The target is a MazG-like family protein from an unclassified Streptomyces.

Target sequence: MDNVWKTIGALAARFDEHDRERGVEPQESMTLQILKIGEEFGEAAQAVIGAKGTNPRKGHSHTWSDVESEVADVIVTAMVALARMRPDAPAFFAEHLREKSERFL

Starting minibinder: SLLEALKKIFKFRLKAQREEGEKVKNKPEAKRQLVSIAYGFIKSMFQVFSDLGEDEVELTKEEREFIEWVYEEARKMAQ

Folding the sequences together gives this model.
Amino acid sequence: MDNVWKTIGALAARFDEHDRERGVEPQESMTLQILKIGEEFGEAAQAVIGAKGTNPRKGHSHTWSDVESEVADVIVTAMVALARMRPDAPAFFAEHLREKSERFL
Amino acid sequence: SLLEALKKIFKFRLKAQREEGEKVKNKPEAKRQLVSIAYGFIKSMFQVFSDLGEDEVELTKEEREFIEWVYEEARKMAQ
């Protein structure tokens, strides 16, 4: 898990540098990062509907492997968002997960 | 229903995109990023709605105008 958060932190730093170099204000960067989670949700929704073959004219436009990839993209995008908000994102998330899991474990 | 739940999510997220669009419309890089995000989201959701049998989603004037703006800006960026 720590290698994952290390990679996410590097991406977060890279995105912050990119935006700073191009005149995007930090609050704008944060808002856009949150909105990108919504985009990834839309792509995941499209993939699952396509994998089920719900539209008879299109058949199976997607595979279940596509669905897995889009879910991974949602996860990456949300982790980057948290890492851009706080330097202690790994510890914050671990405590949050522990609190949420107490109901079930 | 699934269709009605997805329409609510779409409208809620579209509102947030529209509000941000107004803030960044004169900021070139932030606008480019917003338009890219909004275009991808709108396109994916319209395809989902069509796949679920909804060819016409009811839109307010403000929603329609924003979607048209996003598509026009995205078209310019593709040139």

However plausible they look, the structures and binding effects described here are all computed, not measured.

## Trial 1: Glu20Phe

The Glu20Phe mutation, in the binder's first helix, boosts predicted affinity for the target. Glu20 lies against target Thr31 and Leu35, whereas the phenylalanine covers Glu28, Thr31 and Leu32. A nonpolar ring probably suits this leucine-lined patch better than a carboxylate does, especially with an acidic neighbour. This design becomes the reference, the one that new changes are built on and compared with.

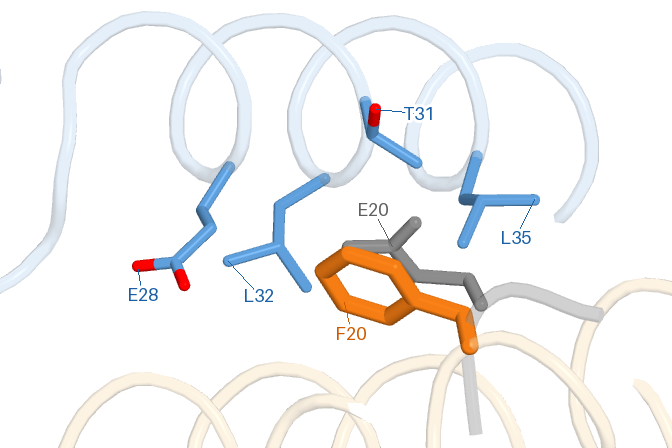
Glu20Phe, with the old side chain in gray, the new one in orange, and target Glu28, Thr31, Leu32 and Leu35 in blue. Only one of the repeated predictions is pictured each time, with dashes for its possible hydrogen bonds; the text goes by what most predictions agree on, which may be fewer bonds.

## Trial 2: Val48Ala

Basically, Val48Ala leaves predicted binding about where it was. From the second helix, Val48 rests on target Ala45, Gln46 and Ile49, while alanine only grazes the last two. Binder Asp51 also loses its hydrogen bond to target Asn55. New contacts from binder Leu2 to target Ile49 and binder Met45 to target Gly42 may compensate. The reference keeps Val48.

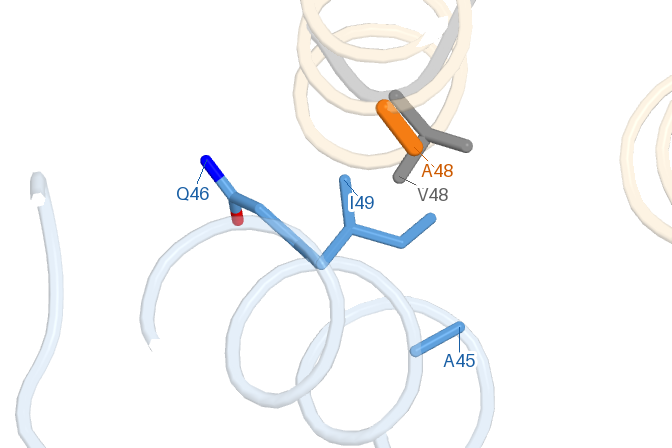
Val48Ala beside target Ala45, Gln46 and Ile49.

## Trial 3: Phe20Asn

If Phe20Asn goes in, the reference is predicted to be the better binder by far. Asparagine touches target Thr31 and Leu35 but gives up Glu28 and Leu32, and binder Arg13 loses its hydrogen bond to the target's Leu35 backbone. A short, polar amide is presumably poor cover for this patch.

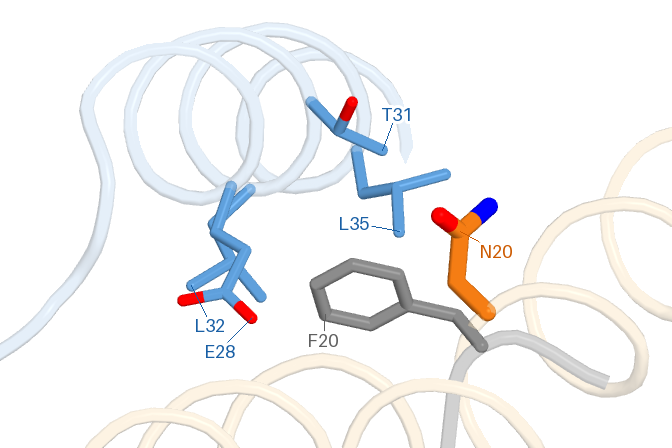
Phe20Asn with target Glu28, Thr31, Leu32 and Leu35.

## Trial 4: Leu34Tyr

With Leu34Tyr, modelled binding deteriorates sharply relative to the reference. Binder Leu34, in the second helix, only brushes target Leu32 and Leu35, and tyrosine brushes Leu32 alone. Binder Phe41 also slips off target Gly42. These small differences don't explain such a large drop, though the bulkier ring may fit badly within the binder itself.

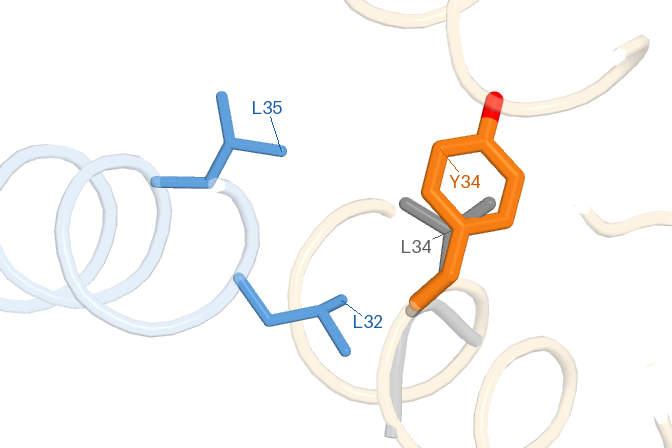
Leu34Tyr near target Leu32 and Leu35.

## Trial 5: Glu29Gln

Introducing Glu29Gln into the binder's second helix greatly lowers its predicted affinity. Glu29 sits close to the negative charge of target Asp19, but it also hydrogen-bonds to target His18 and lies against Arg22 and Val24. Glutamine keeps only the Arg22 contact. The lost interactions seem to be worth more than any relief from repulsion, so Glu29 stays.

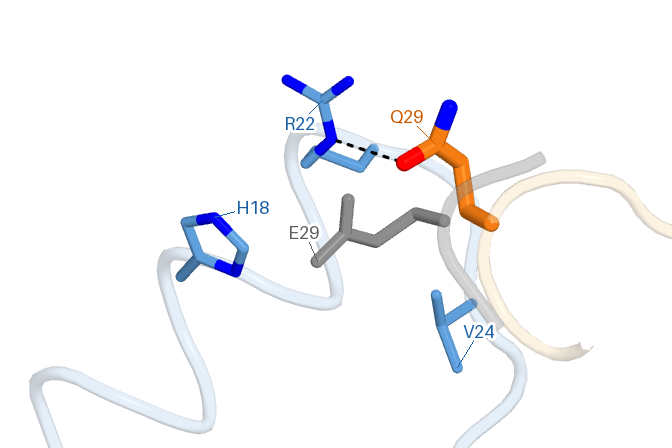
Glu29Gln with target His18, Arg22 and Val24.

## Trial 6: Phe20Tyr

The Phe20Tyr mutation compromises computed affinity. Tyrosine still covers target Thr31 and Leu32 and adds a hydrogen bond to the Glu28 backbone, but binder Val24 loses contact with that glutamate. The new bond may not repay the lost packing and the cost of taking a hydroxyl out of water.

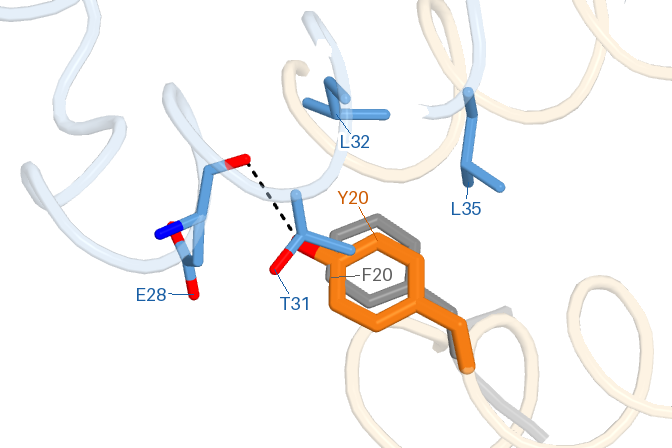
Phe20Tyr beside target Glu28, Thr31, Leu32 and Leu35.

## Trial 7: Phe41Tyr

Put simply, Phe41Tyr in the binder's second helix pushes predicted binding downward. The phenylalanine lies over target Gly38, Glu39 and Gly42, while tyrosine reaches only the first two. Glycines let a ring come very close to a helix backbone, and that close fit may leave little room for a hydroxyl.

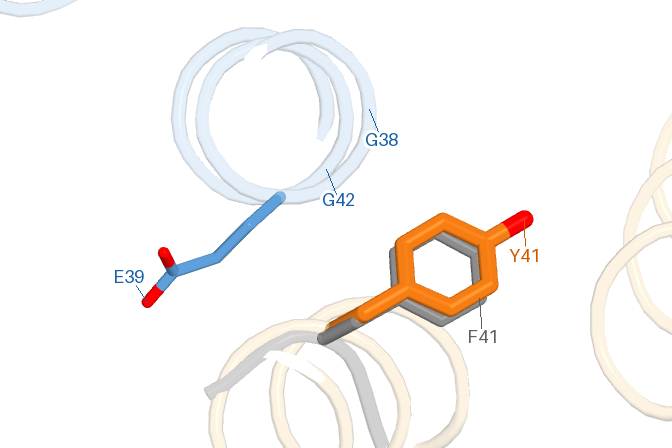
Binder Phe41Tyr with target Gly38, Glu39 and Gly42.

## Trial 8: Gln33His

Make the Gln33His change, and the reference is expected to remain much the stronger binder. Gln33, in the second helix, hydrogen-bonds to target Asp19 and leans on Leu32. The variant cannot be placed reliably on the target, so its contacts are unknown. Possibly the rigid histidine ring cannot reproduce both of the glutamine's interactions.

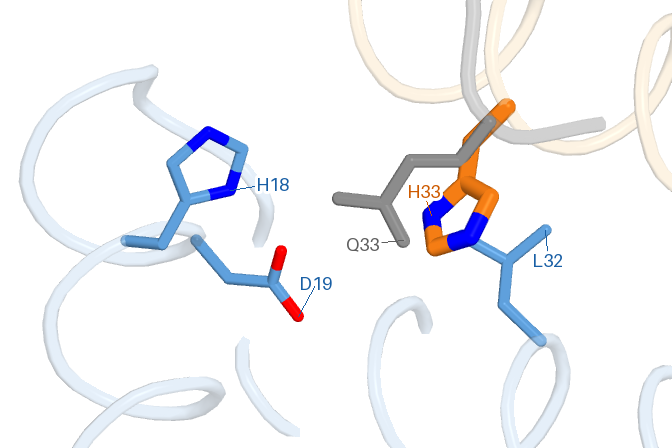
Gln33His with target His18, Asp19 and Leu32.

## Trial 9: Gln47Glu

With Gln47Glu, predicted binding stays essentially level with the reference. At this second-helix position both residues touch target Gln46, and the hydrogen bond to Lys58, in a target loop, becomes a salt bridge. Water competes well for charged groups, which may be why the ion pair adds no clear benefit. Gln47 is retained.

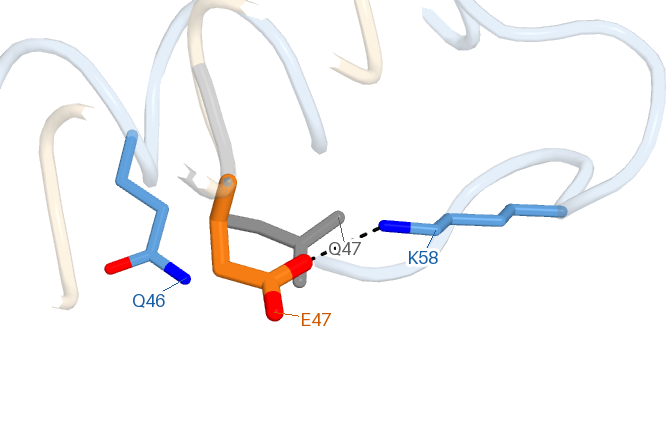
Gln47Glu beside target Gln46 and Lys58.

## Trial 10: Gln47Leu

Introducing Gln47Leu lowers the binder's modelled affinity. Leucine keeps the contact with target Gln46 but cannot hydrogen-bond to Lys58. A purely nonpolar side chain is probably a poor match for a site between an amide and a charged amine.

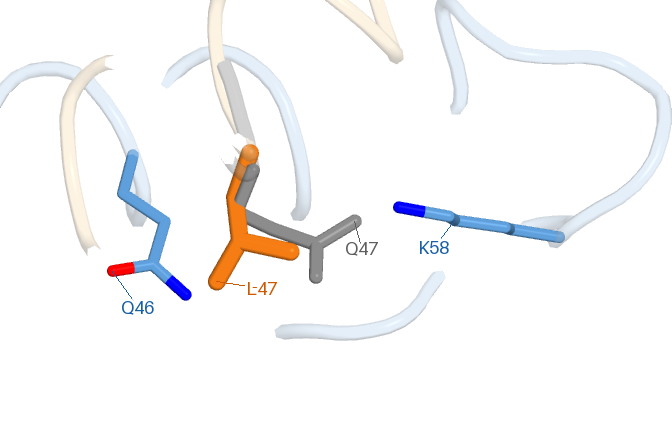
Gln47Leu beside target Gln46 and Lys58.

## Trial 11: Phe20Met

The Phe20Met mutation weakens predicted affinity. Methionine reaches target Glu28, Thr31 and Leu32, as phenylalanine does, and adds Leu35. However, binder Arg13 loses its hold on target Leu35, and binder Phe41 comes off target Gly42. Being nonpolar is apparently not enough here, and a rigid ring may support the surrounding interface better than a flexible chain.

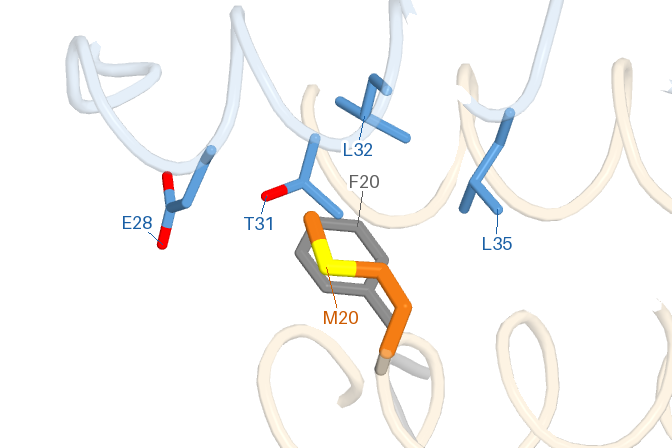
Phe20Met among target Glu28, Thr31, Leu32 and Leu35.

## Trial 12: Ser44Asn

In short, Ser44Asn sends computed binding downward. Ser44, in the second helix, sits against target Gly42 and hydrogen-bonds to Gln46. Asparagine touches Gly42 and Glu43 but loses that bond, which suggests that the small hydroxyl has a more suitable reach.

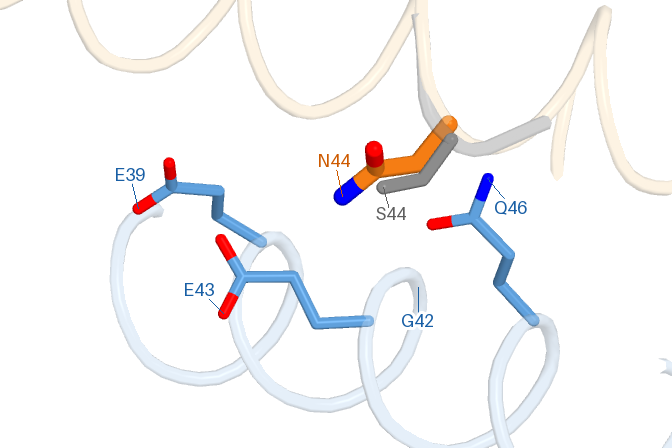
Ser44Asn with target Glu39, Gly42, Glu43 and Gln46.

## Trial 13: Arg13Lys

If Arg13Lys goes into the first helix, the variant is predicted to roughly match the reference as a binder. Arg13 touches target Leu35 and Gly38 and hydrogen-bonds to the Leu35 backbone, while lysine keeps only Gly38. Binder Phe41 leaves target Gly42, but binder Ile9 picks up the target's own Phe41, perhaps offsetting the losses. The change is not carried forward.

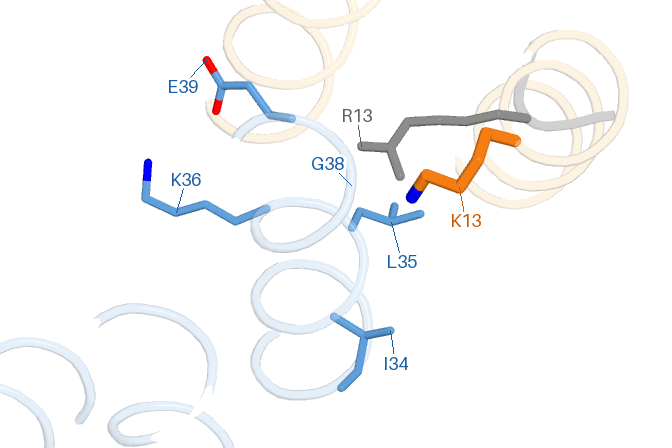
Arg13Lys with target Ile34, Leu35, Lys36, Gly38 and Glu39.

## Trial 14: Gln47Thr

With Gln47Thr, modelled binding holds about steady, and the reference stays as it is. Like leucine, threonine touches target Gln46 without bonding to Lys58, so losing that bond is unlikely to explain the leucine result by itself. Polarity is the likelier requirement, since glutamine, glutamate and threonine all fare alike.

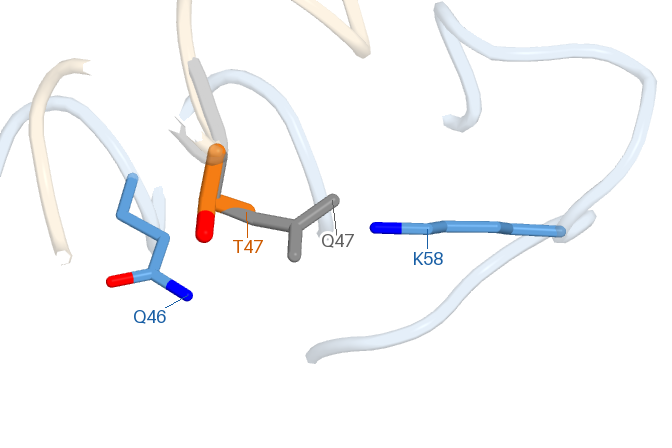
Gln47Thr beside target Gln46 and Lys58.

## Trial 15: Arg13Gln

Introducing Arg13Gln raises the binder's predicted affinity. Glutamine keeps the hydrogen bond to the target's Leu35 backbone but drops arginine's packing against Leu35 and Gly38. Binder Phe20 now reaches target Leu35, and binder Ile9 meets target Phe41. The Ile9 contact also appears in variants that fare no better, so it is probably not the whole reason. A shorter, neutral donor may let its neighbours settle closer while preserving the bond. This design becomes the reference.

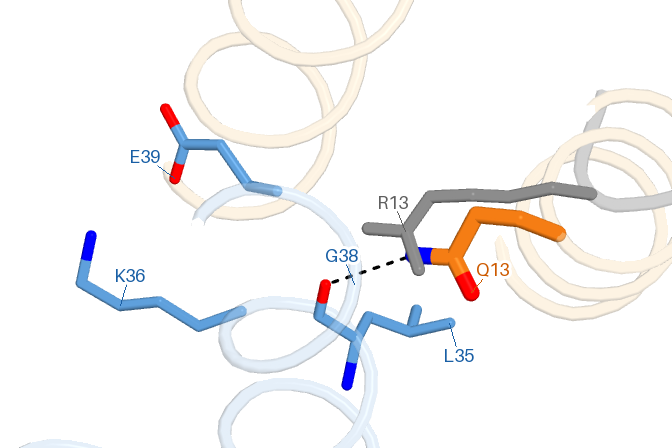
Arg13Gln with target Leu35, Lys36, Gly38 and Glu39.

## Trial 16: Glu54Asp

Basically, Glu54Asp moves predicted binding neither way. The position lies in a binder loop, and neither residue makes lasting contact with the target. Shortening the side chain while keeping its charge would be expected to matter little, and the reference keeps Glu54.

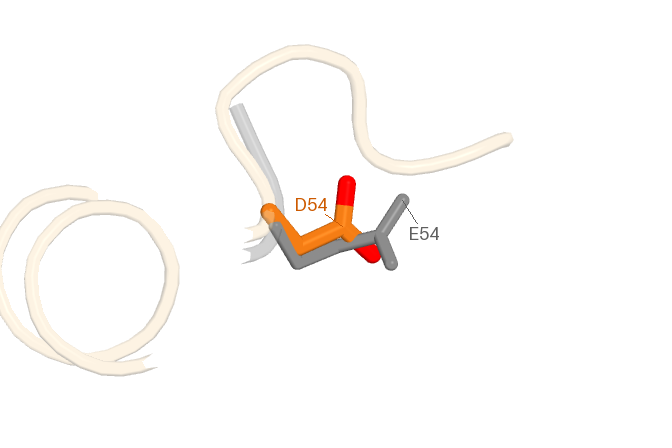
Glu54Asp, with no target residue near enough to be drawn.

## What the predictions favor

The best design overall carries Glu20Phe and Arg13Gln, and is predicted to bind far better than the starting minibinder, with a confidently modelled interface.

Final sequence: SLLEALKKIFKFQLKAQREFGEKVKNKPEAKRQLVSIAYGFIKSMFQVFSDLGEDEVELTKEEREFIEWVYEEARKMAQ

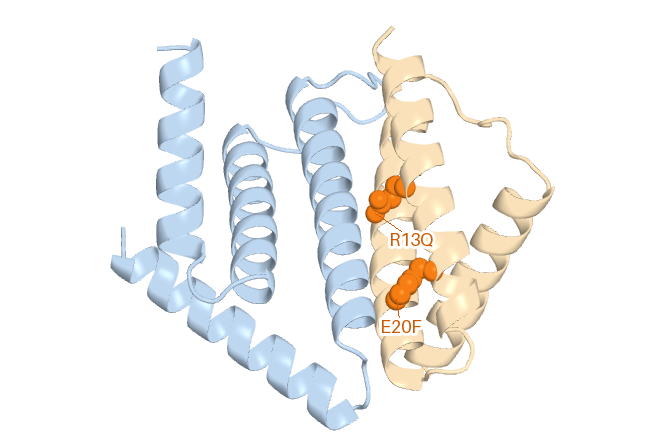
The final complex, with the target in pale blue, the binder in pale orange and the side chains that differ from the start as orange spheres.

On the binder's first helix, the predictions favor a plain aromatic ring at position 20, covering target Glu28, Thr31, Leu32 and Leu35. At position 13 they prefer neutral glutamine, bonded to the target's Leu35 backbone, over arginine or lysine. On the second helix they favor phenylalanine at 41 over the target's glycines, along with three specific polar partners: Glu29 for target His18, Gln33 for target Asp19 and a small Ser44 for target Gln46.

Binder Leu6, Ile9, Val24 and Ile37 add nonpolar packing, while Lys27 and Asp51 form salt bridges with target Glu28 and Lys58 respectively, though no trial changes these residues. There is some freedom at binder position 47 among the polar residues tried, at 48 between valine and alanine, and at 54 between the two acids.

The predictions argue against polar or flexible replacements for binder Phe20, tyrosine at 20, 34 or 41, and leucine at 47. They also warn against seemingly mild swaps of the polar partners, namely glutamine at 29, histidine at 33 and asparagine at 44.